# Mutations in a minibinder against a putative BlaI family regulator

The target is a putative BlaI family transcriptional regulator from Actinomycetes.

Target sequence: MASGGFGELESVVMDTVWSAAEPVSVRQVREVIAAERQIAYTTVMTTMDNLHRKGWLDRERQGKAYLYWPTLTREQYSAGQMRAALDAGGRAEDVLARFIETMTPAQSQRLREALRQRPRGIDHPDPHS

Starting binder sequence: QSSKMTELKRIFWLLQRKYGSQYFSDKERKLFFEIGEKNPNMTPEEVEKEFMKEVKEERKKAQ

The predicted pose of the binder on its target:
Amino acid sequence: MASGGFGELESVVMDTVWSAAEPVSVRQVREVIAAERQIAYTTVMTTMDNLHRKGWLDRERQGKAYLYWPTLTREQYSAGQMRAALDAGGRAEDVLARFIETMTPAQSQRLREALRQRPRGIDHPDPHS
Amino acid sequence: QSSKMTELKRIFWLLQRKYGSQYFSDKERKLFFEIGEKNPNMTPEEVEKEFMKEVKEERKKAQ
Repeated sequence: MASGGFGELESVVMDTVWSAAEPVSVRQVREVIAAERQIAYTTVMTTMDNLHRKGWLDRERQGKAYLYWPTLTREQYSAGQMRAALDAGGRAEDVLARFIETMTPAQSQRLREALRQRPRGIDHPDPHS
Repeated sequence: QSSKMTELKRIFWLLQRKYGSQYFSDKERKLFFEIGEKNPNMTPEEVEKEFMKEVKEERKKAQ
């Protein structure tokens, strides 16, 4: 996507590949996209080849066709975009405070639980003091 | 052409899809590929099996 470095068609292809349960061929990706818009096989093929060359897809030959899968999960990619925004933004603690304000109560609870489960250093010798 | 490293990458992606992208730590991800590199005669499927065994054993020891 433009904000994440993917063009419009690249974003659609990546979304299709991330949604698949297994590695996919160009034909399979084209079939999914064609349900919503007209698109040529060769356009999808070229896009997937470019995404592979850029390092966003891995592939393996299976018979006469390639099967593709993403180098990062959707969540890994999204977390990287969040990291980049923190690094590029103003003061990170202020950016985080604004981000936390957008969270639902359920999301906030899951974040609190995740932070509690991370290992702590020596400055936490007694968790109940 | 298919290589062992490419097959290991595919298998690890499938593991992350099965368990969730947060399930394995960065250290555990490195362990997966390390097992594959240090054991050239293991198939990628054998690497996966040994990896999961080691992860479960190490997590039990940490409790």

All structures and binding effects described here are computed predictions, not measurements.

## The first helix and the surface around target Trp69

Round 1 changes binder lysine 9 to histidine and leucine 14 to alanine. Both sit in the first helix, where Lys9 grazes target Asp58 and Trp69, and Leu14 grazes target Ala21 and Pro23. The predicted interaction with the target suffers greatly, so the starting sequence remains the working design. The variant cannot be placed reliably. Losing either a positive charge near Asp58 or nonpolar bulk near Pro23 could be responsible.

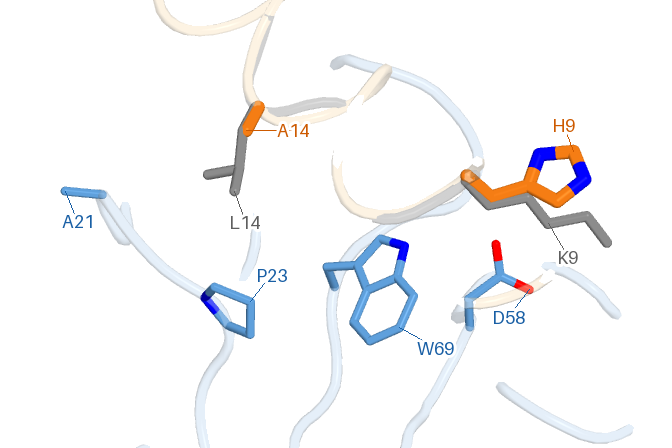
Lysine 9 to histidine and leucine 14 to alanine are overlaid on the earlier pose, with old side chains gray, new ones orange, and target Ala21, Pro23, Asp58 and Trp69 blue. In every panel, a dashed line is a polar contact in that particular model; only those that persist from model to model count as bonds in the text.

Round 2 changes binder glutamate 7 to valine and arginine 17 to tyrosine. Glu7 lies near the similarly charged target Glu60, and Arg17 hydrogen-bonds to the backbone of target Ala20. Owing to these mutations, the modelled complex weakens, and neither is kept. No dependable pose emerges. Valine should relieve the repulsion, so tyrosine may be the burden, although valine is also a poor helix former.

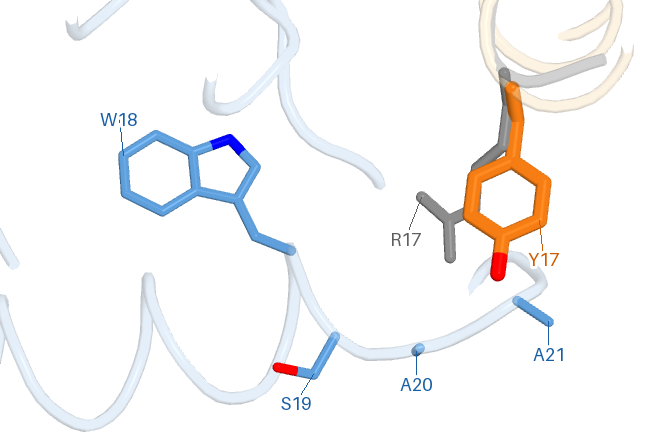
Arginine 17 to tyrosine is shown with target Trp18, Ser19, Ala20 and Ala21.

Round 3 pairs binder lysine 9 to histidine with tryptophan 13 to asparagine. Lys9 skims target Asp58 and Trp69, while Trp13 rests against target Glu22, Pro23, Trp69 and Pro70. The pair is expected to lower affinity sharply and is dropped. The binding geometry is uncertain, but a small polar amide probably cannot replace an indole among proline and tryptophan rings.

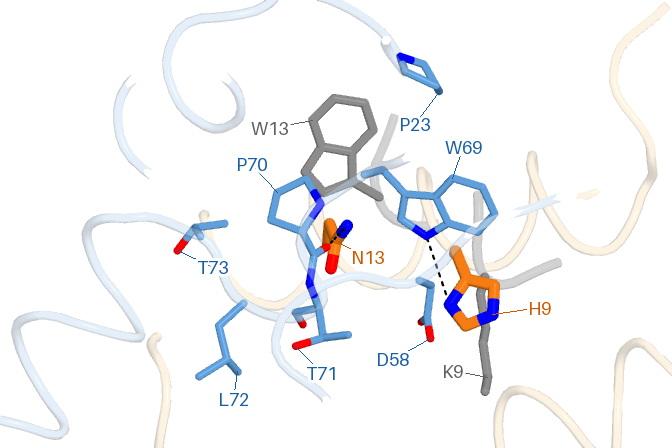
Tryptophan 13 to asparagine and lysine 9 to histidine appear with target Pro23, Asp58, Trp69 and Pro70.

Round 4 changes binder glutamate 7 to lysine and arginine 10 to lysine. Glu7 faces target Glu60, while Arg10 forms a salt bridge with that residue and lies against target Pro23 and Trp69. Following these mutations, the complex is predicted to be more stable, and the variant becomes the working design. Lys7 makes its own salt bridge to Glu60, and Lys10 preserves the arginine's contacts. Turning repulsion into attraction is a plausible explanation, though neither mutation is tested alone.

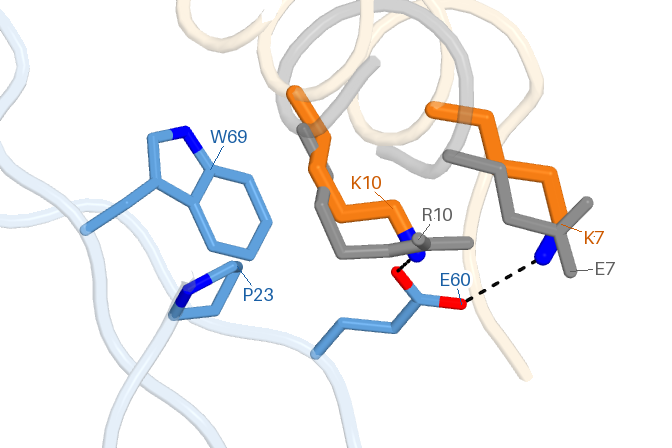
Glutamate 7 to lysine and arginine 10 to lysine are shown with target Pro23, Glu60 and Trp69.

Round 5 changes binder threonine 6 to phenylalanine and lysine 10 to phenylalanine. Both old residues touch target Trp69, and Lys10 also meets target Pro23 and pairs with Glu60. With both rings in place, the binder is predicted to fall far short of the working design, which stands. Its placement is unresolved. Phenylalanine cannot form the salt bridge, and the added bulk may crowd Trp69.

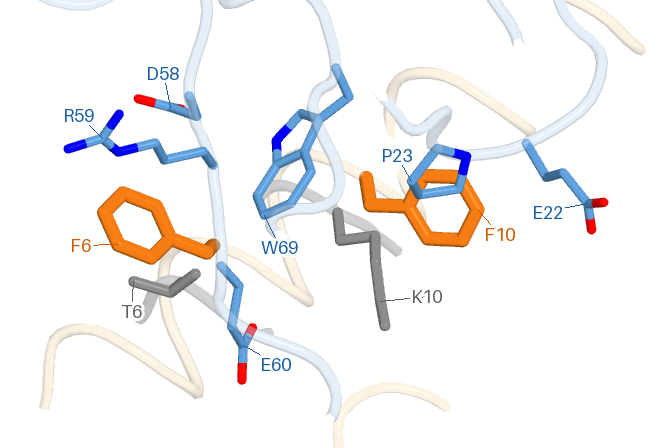
Threonine 6 to phenylalanine and lysine 10 to phenylalanine appear with target Pro23, Asp58, Glu60 and Trp69.

Round 6 changes binder threonine 6 to tryptophan and tryptophan 13 to leucine. Thr6 leans on target Trp69, which Trp13 contacts along with target Glu22, Pro23 and Pro70. These mutations make the binder bind far worse in the prediction, and both are discarded. No trustworthy pose results. Leucine may lack the flat surface needed at position 13, and tryptophan may be too large for position 6.

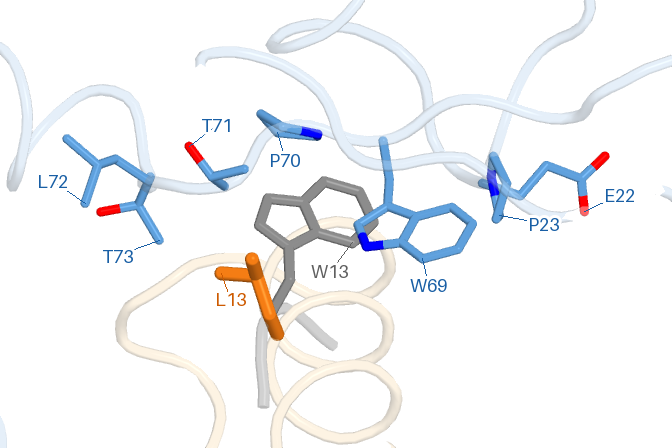
Tryptophan 13 to leucine is shown with target Glu22, Pro23, Trp69 and Pro70.

Round 7 changes binder serine 3 to glutamate and threonine 6 to isoleucine. Ser3, early in the first helix, has no lasting target contact, and Thr6 touches target Trp69. The computed interaction benefits, and both mutations join the working design. Glu3 still has no regular partner, whereas Ile6 lies against target Glu60 as well as Trp69. Isoleucine may add nonpolar contact without the bulk of a ring, but Glu3 could also contribute by stabilizing the start of the helix.

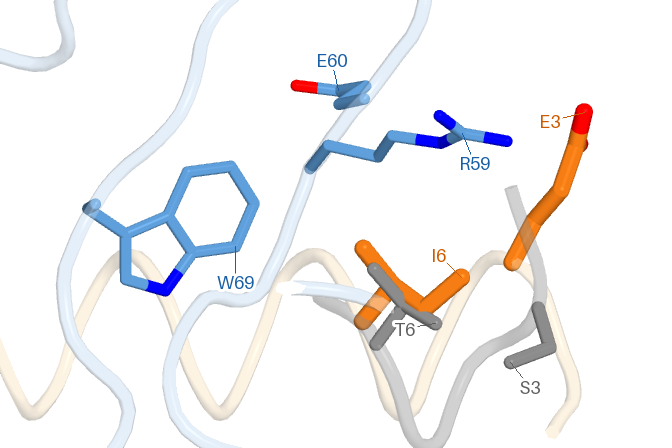
Threonine 6 to isoleucine and serine 3 to glutamate appear with target Arg59, Glu60 and Trp69.

## The end of the first helix and the adjoining loop

Round 8 changes binder tryptophan 13 to threonine and arginine 17 to histidine. Trp13 covers target Glu22, Pro23, Trp69 and Pro70, and Arg17 now hydrogen-bonds to the backbone of target Trp18 and Ala20. Owing to this pair, the modelled complex weakens severely, and the working design is retained. The variant has no well-defined pose. Loss of the broad indole surface is again a likely contributor.

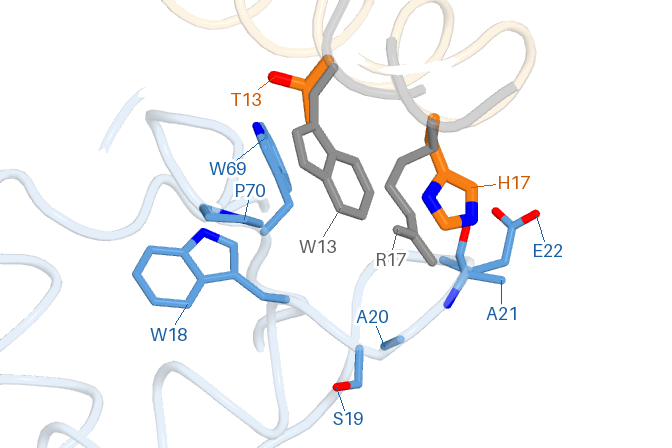
Tryptophan 13 to threonine and arginine 17 to histidine are overlaid on the earlier pose near target Trp18, Ala20, Trp69 and Pro70.

Round 9 changes binder tryptophan 13 to isoleucine and serine 21 to tyrosine. Trp13 occupies the same ring-rich patch, while Ser21, in the loop, touches target Thr73 and hydrogen-bonds to target Glu75. The mutations are expected to lower affinity greatly and are set aside. Although the pose is uncertain, the result suggests that hydrophobicity alone cannot replace Trp13. Tyrosine may also overfill the loop site.

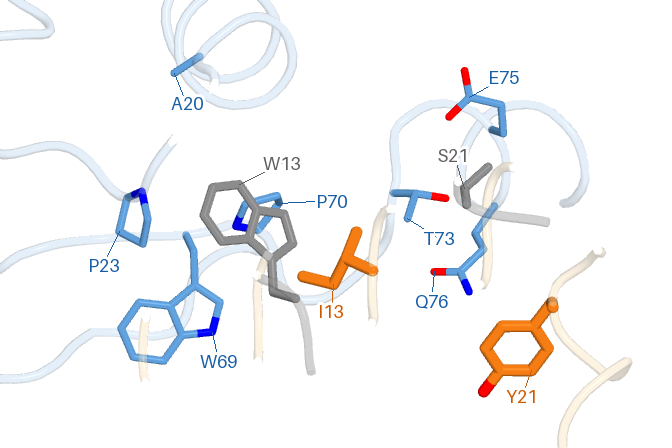
Tryptophan 13 to isoleucine and serine 21 to tyrosine are shown with target Pro23, Trp69, Pro70, Thr73 and Glu75.

Round 10 changes binder arginine 17 to glutamine and glutamine 22 to asparagine. Arg17 hydrogen-bonds to the target backbone at Trp18 and Ala20, and loop residue Gln22 has no consistent partner. Following these mutations, the predicted complex is more stable, and both are carried forward. Gln17 only brushes target Ala20 and Ala21, Asn22 stays unengaged, and binder Ser21 gains a hydrogen bond to target Thr73. The arginine's bonds thus appear dispensable, and either shorter side chain may let the loop settle more favorably.

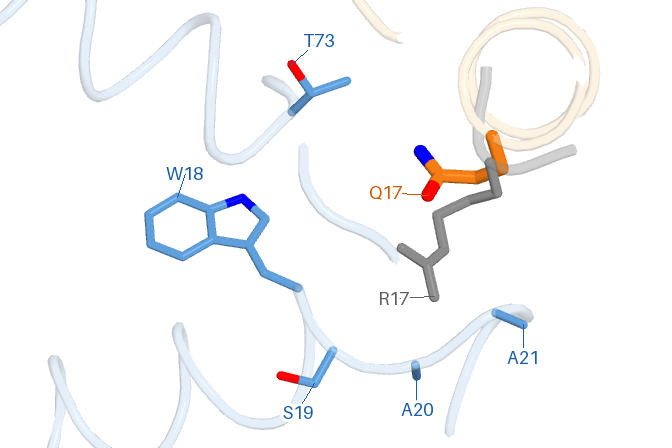
Arginine 17 to glutamine appears with target Trp18, Ala20, Ala21 and Thr73.

Round 11 changes binder isoleucine 6 to tyrosine and serine 21 to threonine. Ile6 rests on target Glu60 and Trp69, while Ser21 hydrogen-bonds to target Thr73 and touches Glu75. With these mutations in place, the binder is predicted to underperform the working design by a wide margin and is not adopted. In a shifted pose, Tyr6 merely skims target Asp58, Arg59 and Trp69, while Thr21 hydrogen-bonds to target Thr73 and Glu75 and reaches Gln76. Poorer packing at position 6 may outweigh the added loop contacts.

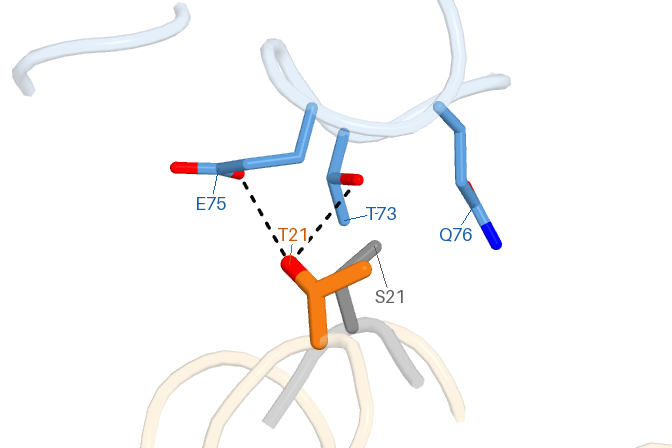
Serine 21 to threonine is shown with target Thr73, Glu75 and Gln76.

Round 12 changes binder serine 21 to lysine and leucine 31 to lysine. Ser21 sits against target Thr73 and Glu75, and Leu31, in the second helix, makes no persistent target contact. The mutations make predicted binding far worse, and neither is kept. No reliable arrangement is found. Lysine may be too long for the serine's site despite the nearby acid, or a charge at position 31 may disturb the binder's fold.

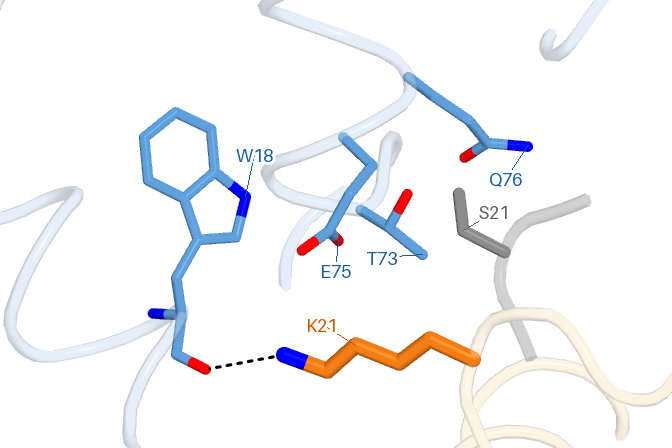
Serine 21 to lysine appears with target Trp18, Thr73, Glu75 and Gln76.

## The flanks of the first helix

Round 13 changes binder lysine 9 to asparagine and lysine 27 to glutamate. Lys9 lightly contacts target Asp58 and Trp69, and Lys27, in the second helix, has no regular target partner. The modelled interaction suffers heavily, leaving the working design unchanged. Asn9 keeps the same faint contacts and Glu27 gains none, so contacts do not explain the loss. Both mutations make the binder more negative, which may matter opposite this acidic surface.

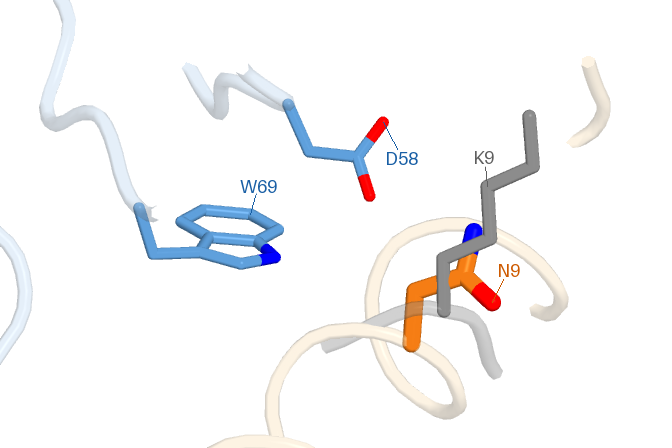
Lysine 9 to asparagine is shown with target Asp58 and Trp69.

Round 14 changes binder leucine 14 to lysine and glutamine 16 to methionine. Leu14 grazes target Ala21 and Pro23, while Gln16 lies against target Thr73 and hydrogen-bonds to Gln76. Owing to these mutations, the computed complex weakens greatly, and both are dropped. Lys14 gains a salt bridge with target Glu22, but Met16 retains only the Thr73 contact. Binder Ser21 also loses its bond to Thr73 and its contact with target Glu75. The new charge pair apparently cannot offset these losses.

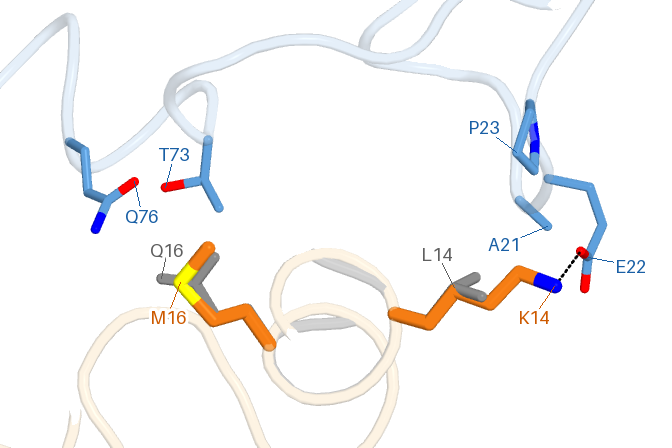
Leucine 14 to lysine and glutamine 16 to methionine appear with target Glu22, Pro23, Thr73 and Gln76.

Round 15 changes binder isoleucine 6 to glycine and leucine 14 to phenylalanine. Ile6 contacts target Glu60 and Trp69, and Leu14 just reaches target Ala21 and Pro23. The pair is expected to lower affinity steeply and is not retained. The binder shifts, with Phe14 against target Glu22 and Pro23, Gly6 scarcely meeting Trp69, and Lys7 losing its salt bridge to Glu60. Glycine probably removes support and loosens the helix, though phenylalanine could also drive the shift.

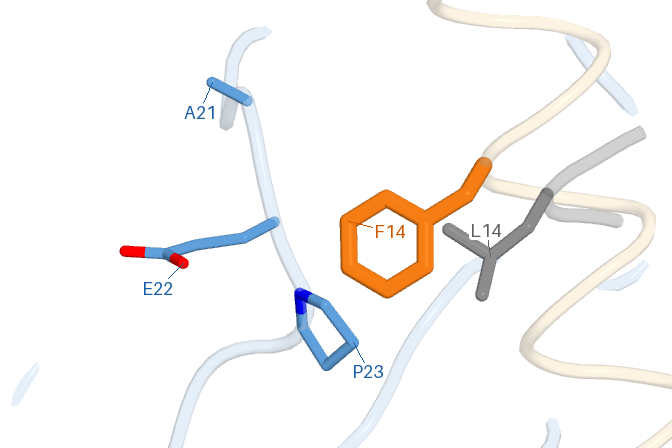
Leucine 14 to phenylalanine is shown with target Ala21, Glu22 and Pro23.

Round 16 changes binder lysine 9 to glutamate and glutamate 58 to aspartate. Lys9 brushes target Asp58 and Trp69, whereas the binder's own Glu58, in the third helix, has no stable target contact. Following these mutations, the complex is predicted to be far less stable, and the working design stands. The pose is unresolved, but repulsion between binder Glu9 and target Asp58 is a reasonable suspect.

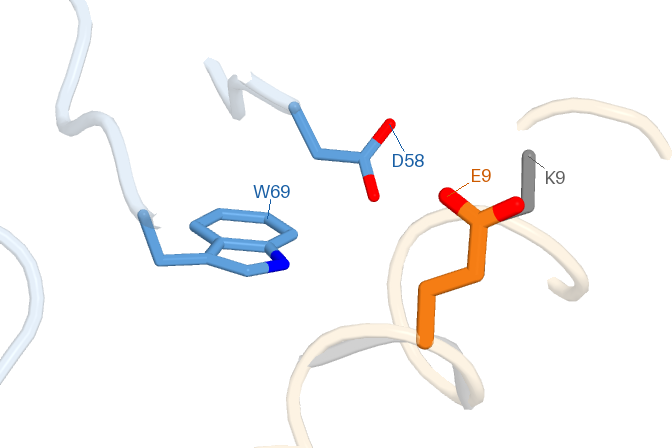
Lysine 9 to glutamate is overlaid on the earlier pose beside target Asp58 and Trp69.

Round 17 changes binder lysine 9 to histidine and leucine 31 to tyrosine. Lys9 skims target Asp58 and Trp69, and Leu31 has no lasting contact with the target. With this pair in place, the binder falls far behind the working design in predicted binding and is discarded. It cannot be positioned with confidence. A mostly neutral histidine may forfeit attraction to Asp58, and tyrosine may upset packing within the binder.

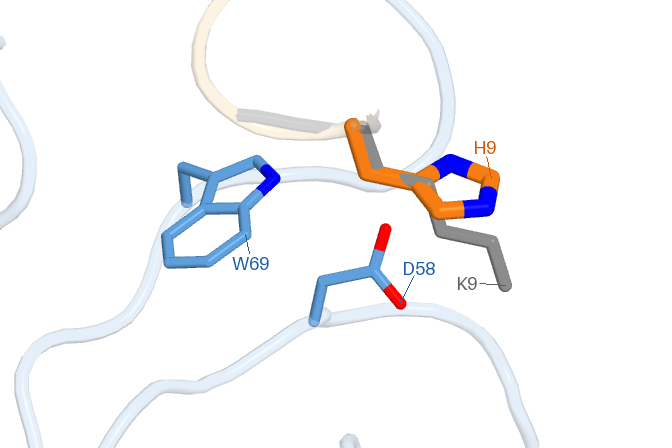
Lysine 9 to histidine is overlaid on the earlier pose beside target Asp58 and Trp69.

## The interface as a whole

The best design comes from round 10 and is predicted to bind far better than the start, with a confidently modelled interface. It carries serine 3 to glutamate, threonine 6 to isoleucine, glutamate 7 to lysine, arginine 10 to lysine, arginine 17 to glutamine and glutamine 22 to asparagine.

Final binder sequence: QSEKMIKLKKIFWLLQQKYGSNYFSDKERKLFFEIGEKNPNMTPEEVEKEFMKEVKEERKKAQ

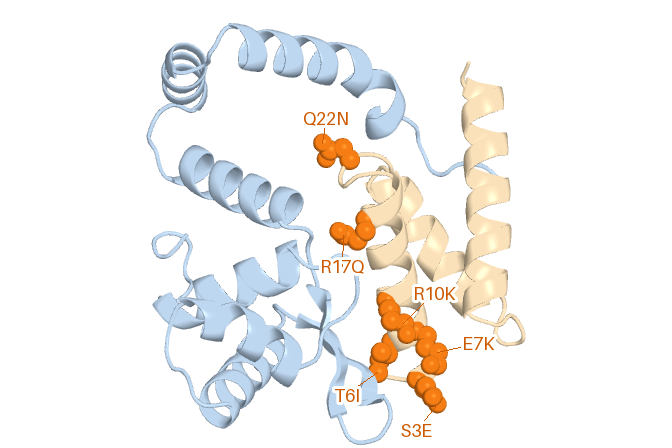
The final complex is shown with the target pale blue, the binder pale orange, and side chains that differ from the start as orange spheres.

The predictions favor an interface carried by binder positions 6, 7, 10, 13, 16 and 21. Tryptophan at 13 covers target Pro23, Trp69 and Pro70, and a medium-sized aliphatic residue, isoleucine, suits position 6 beside target Trp69. Lysines at 7 and 10 pair with target Glu60. Glutamine at 16 and a small serine at 21 supply hydrogen bonds to target Gln76 and Thr73, respectively.

Because the mutations all come in pairs, preferences at single positions remain inferences. With that caution, the predictions favor keeping binder Lys9, Leu14 and Leu31 despite their faint or absent target contacts, and glutamine over a ring at 17. They disfavor smaller residues at 13, aromatic residues or glycine at 6, bulky residues at 21, loss of the hydrogen bond from 16, and removal of positive charge near target Asp58 and Glu60.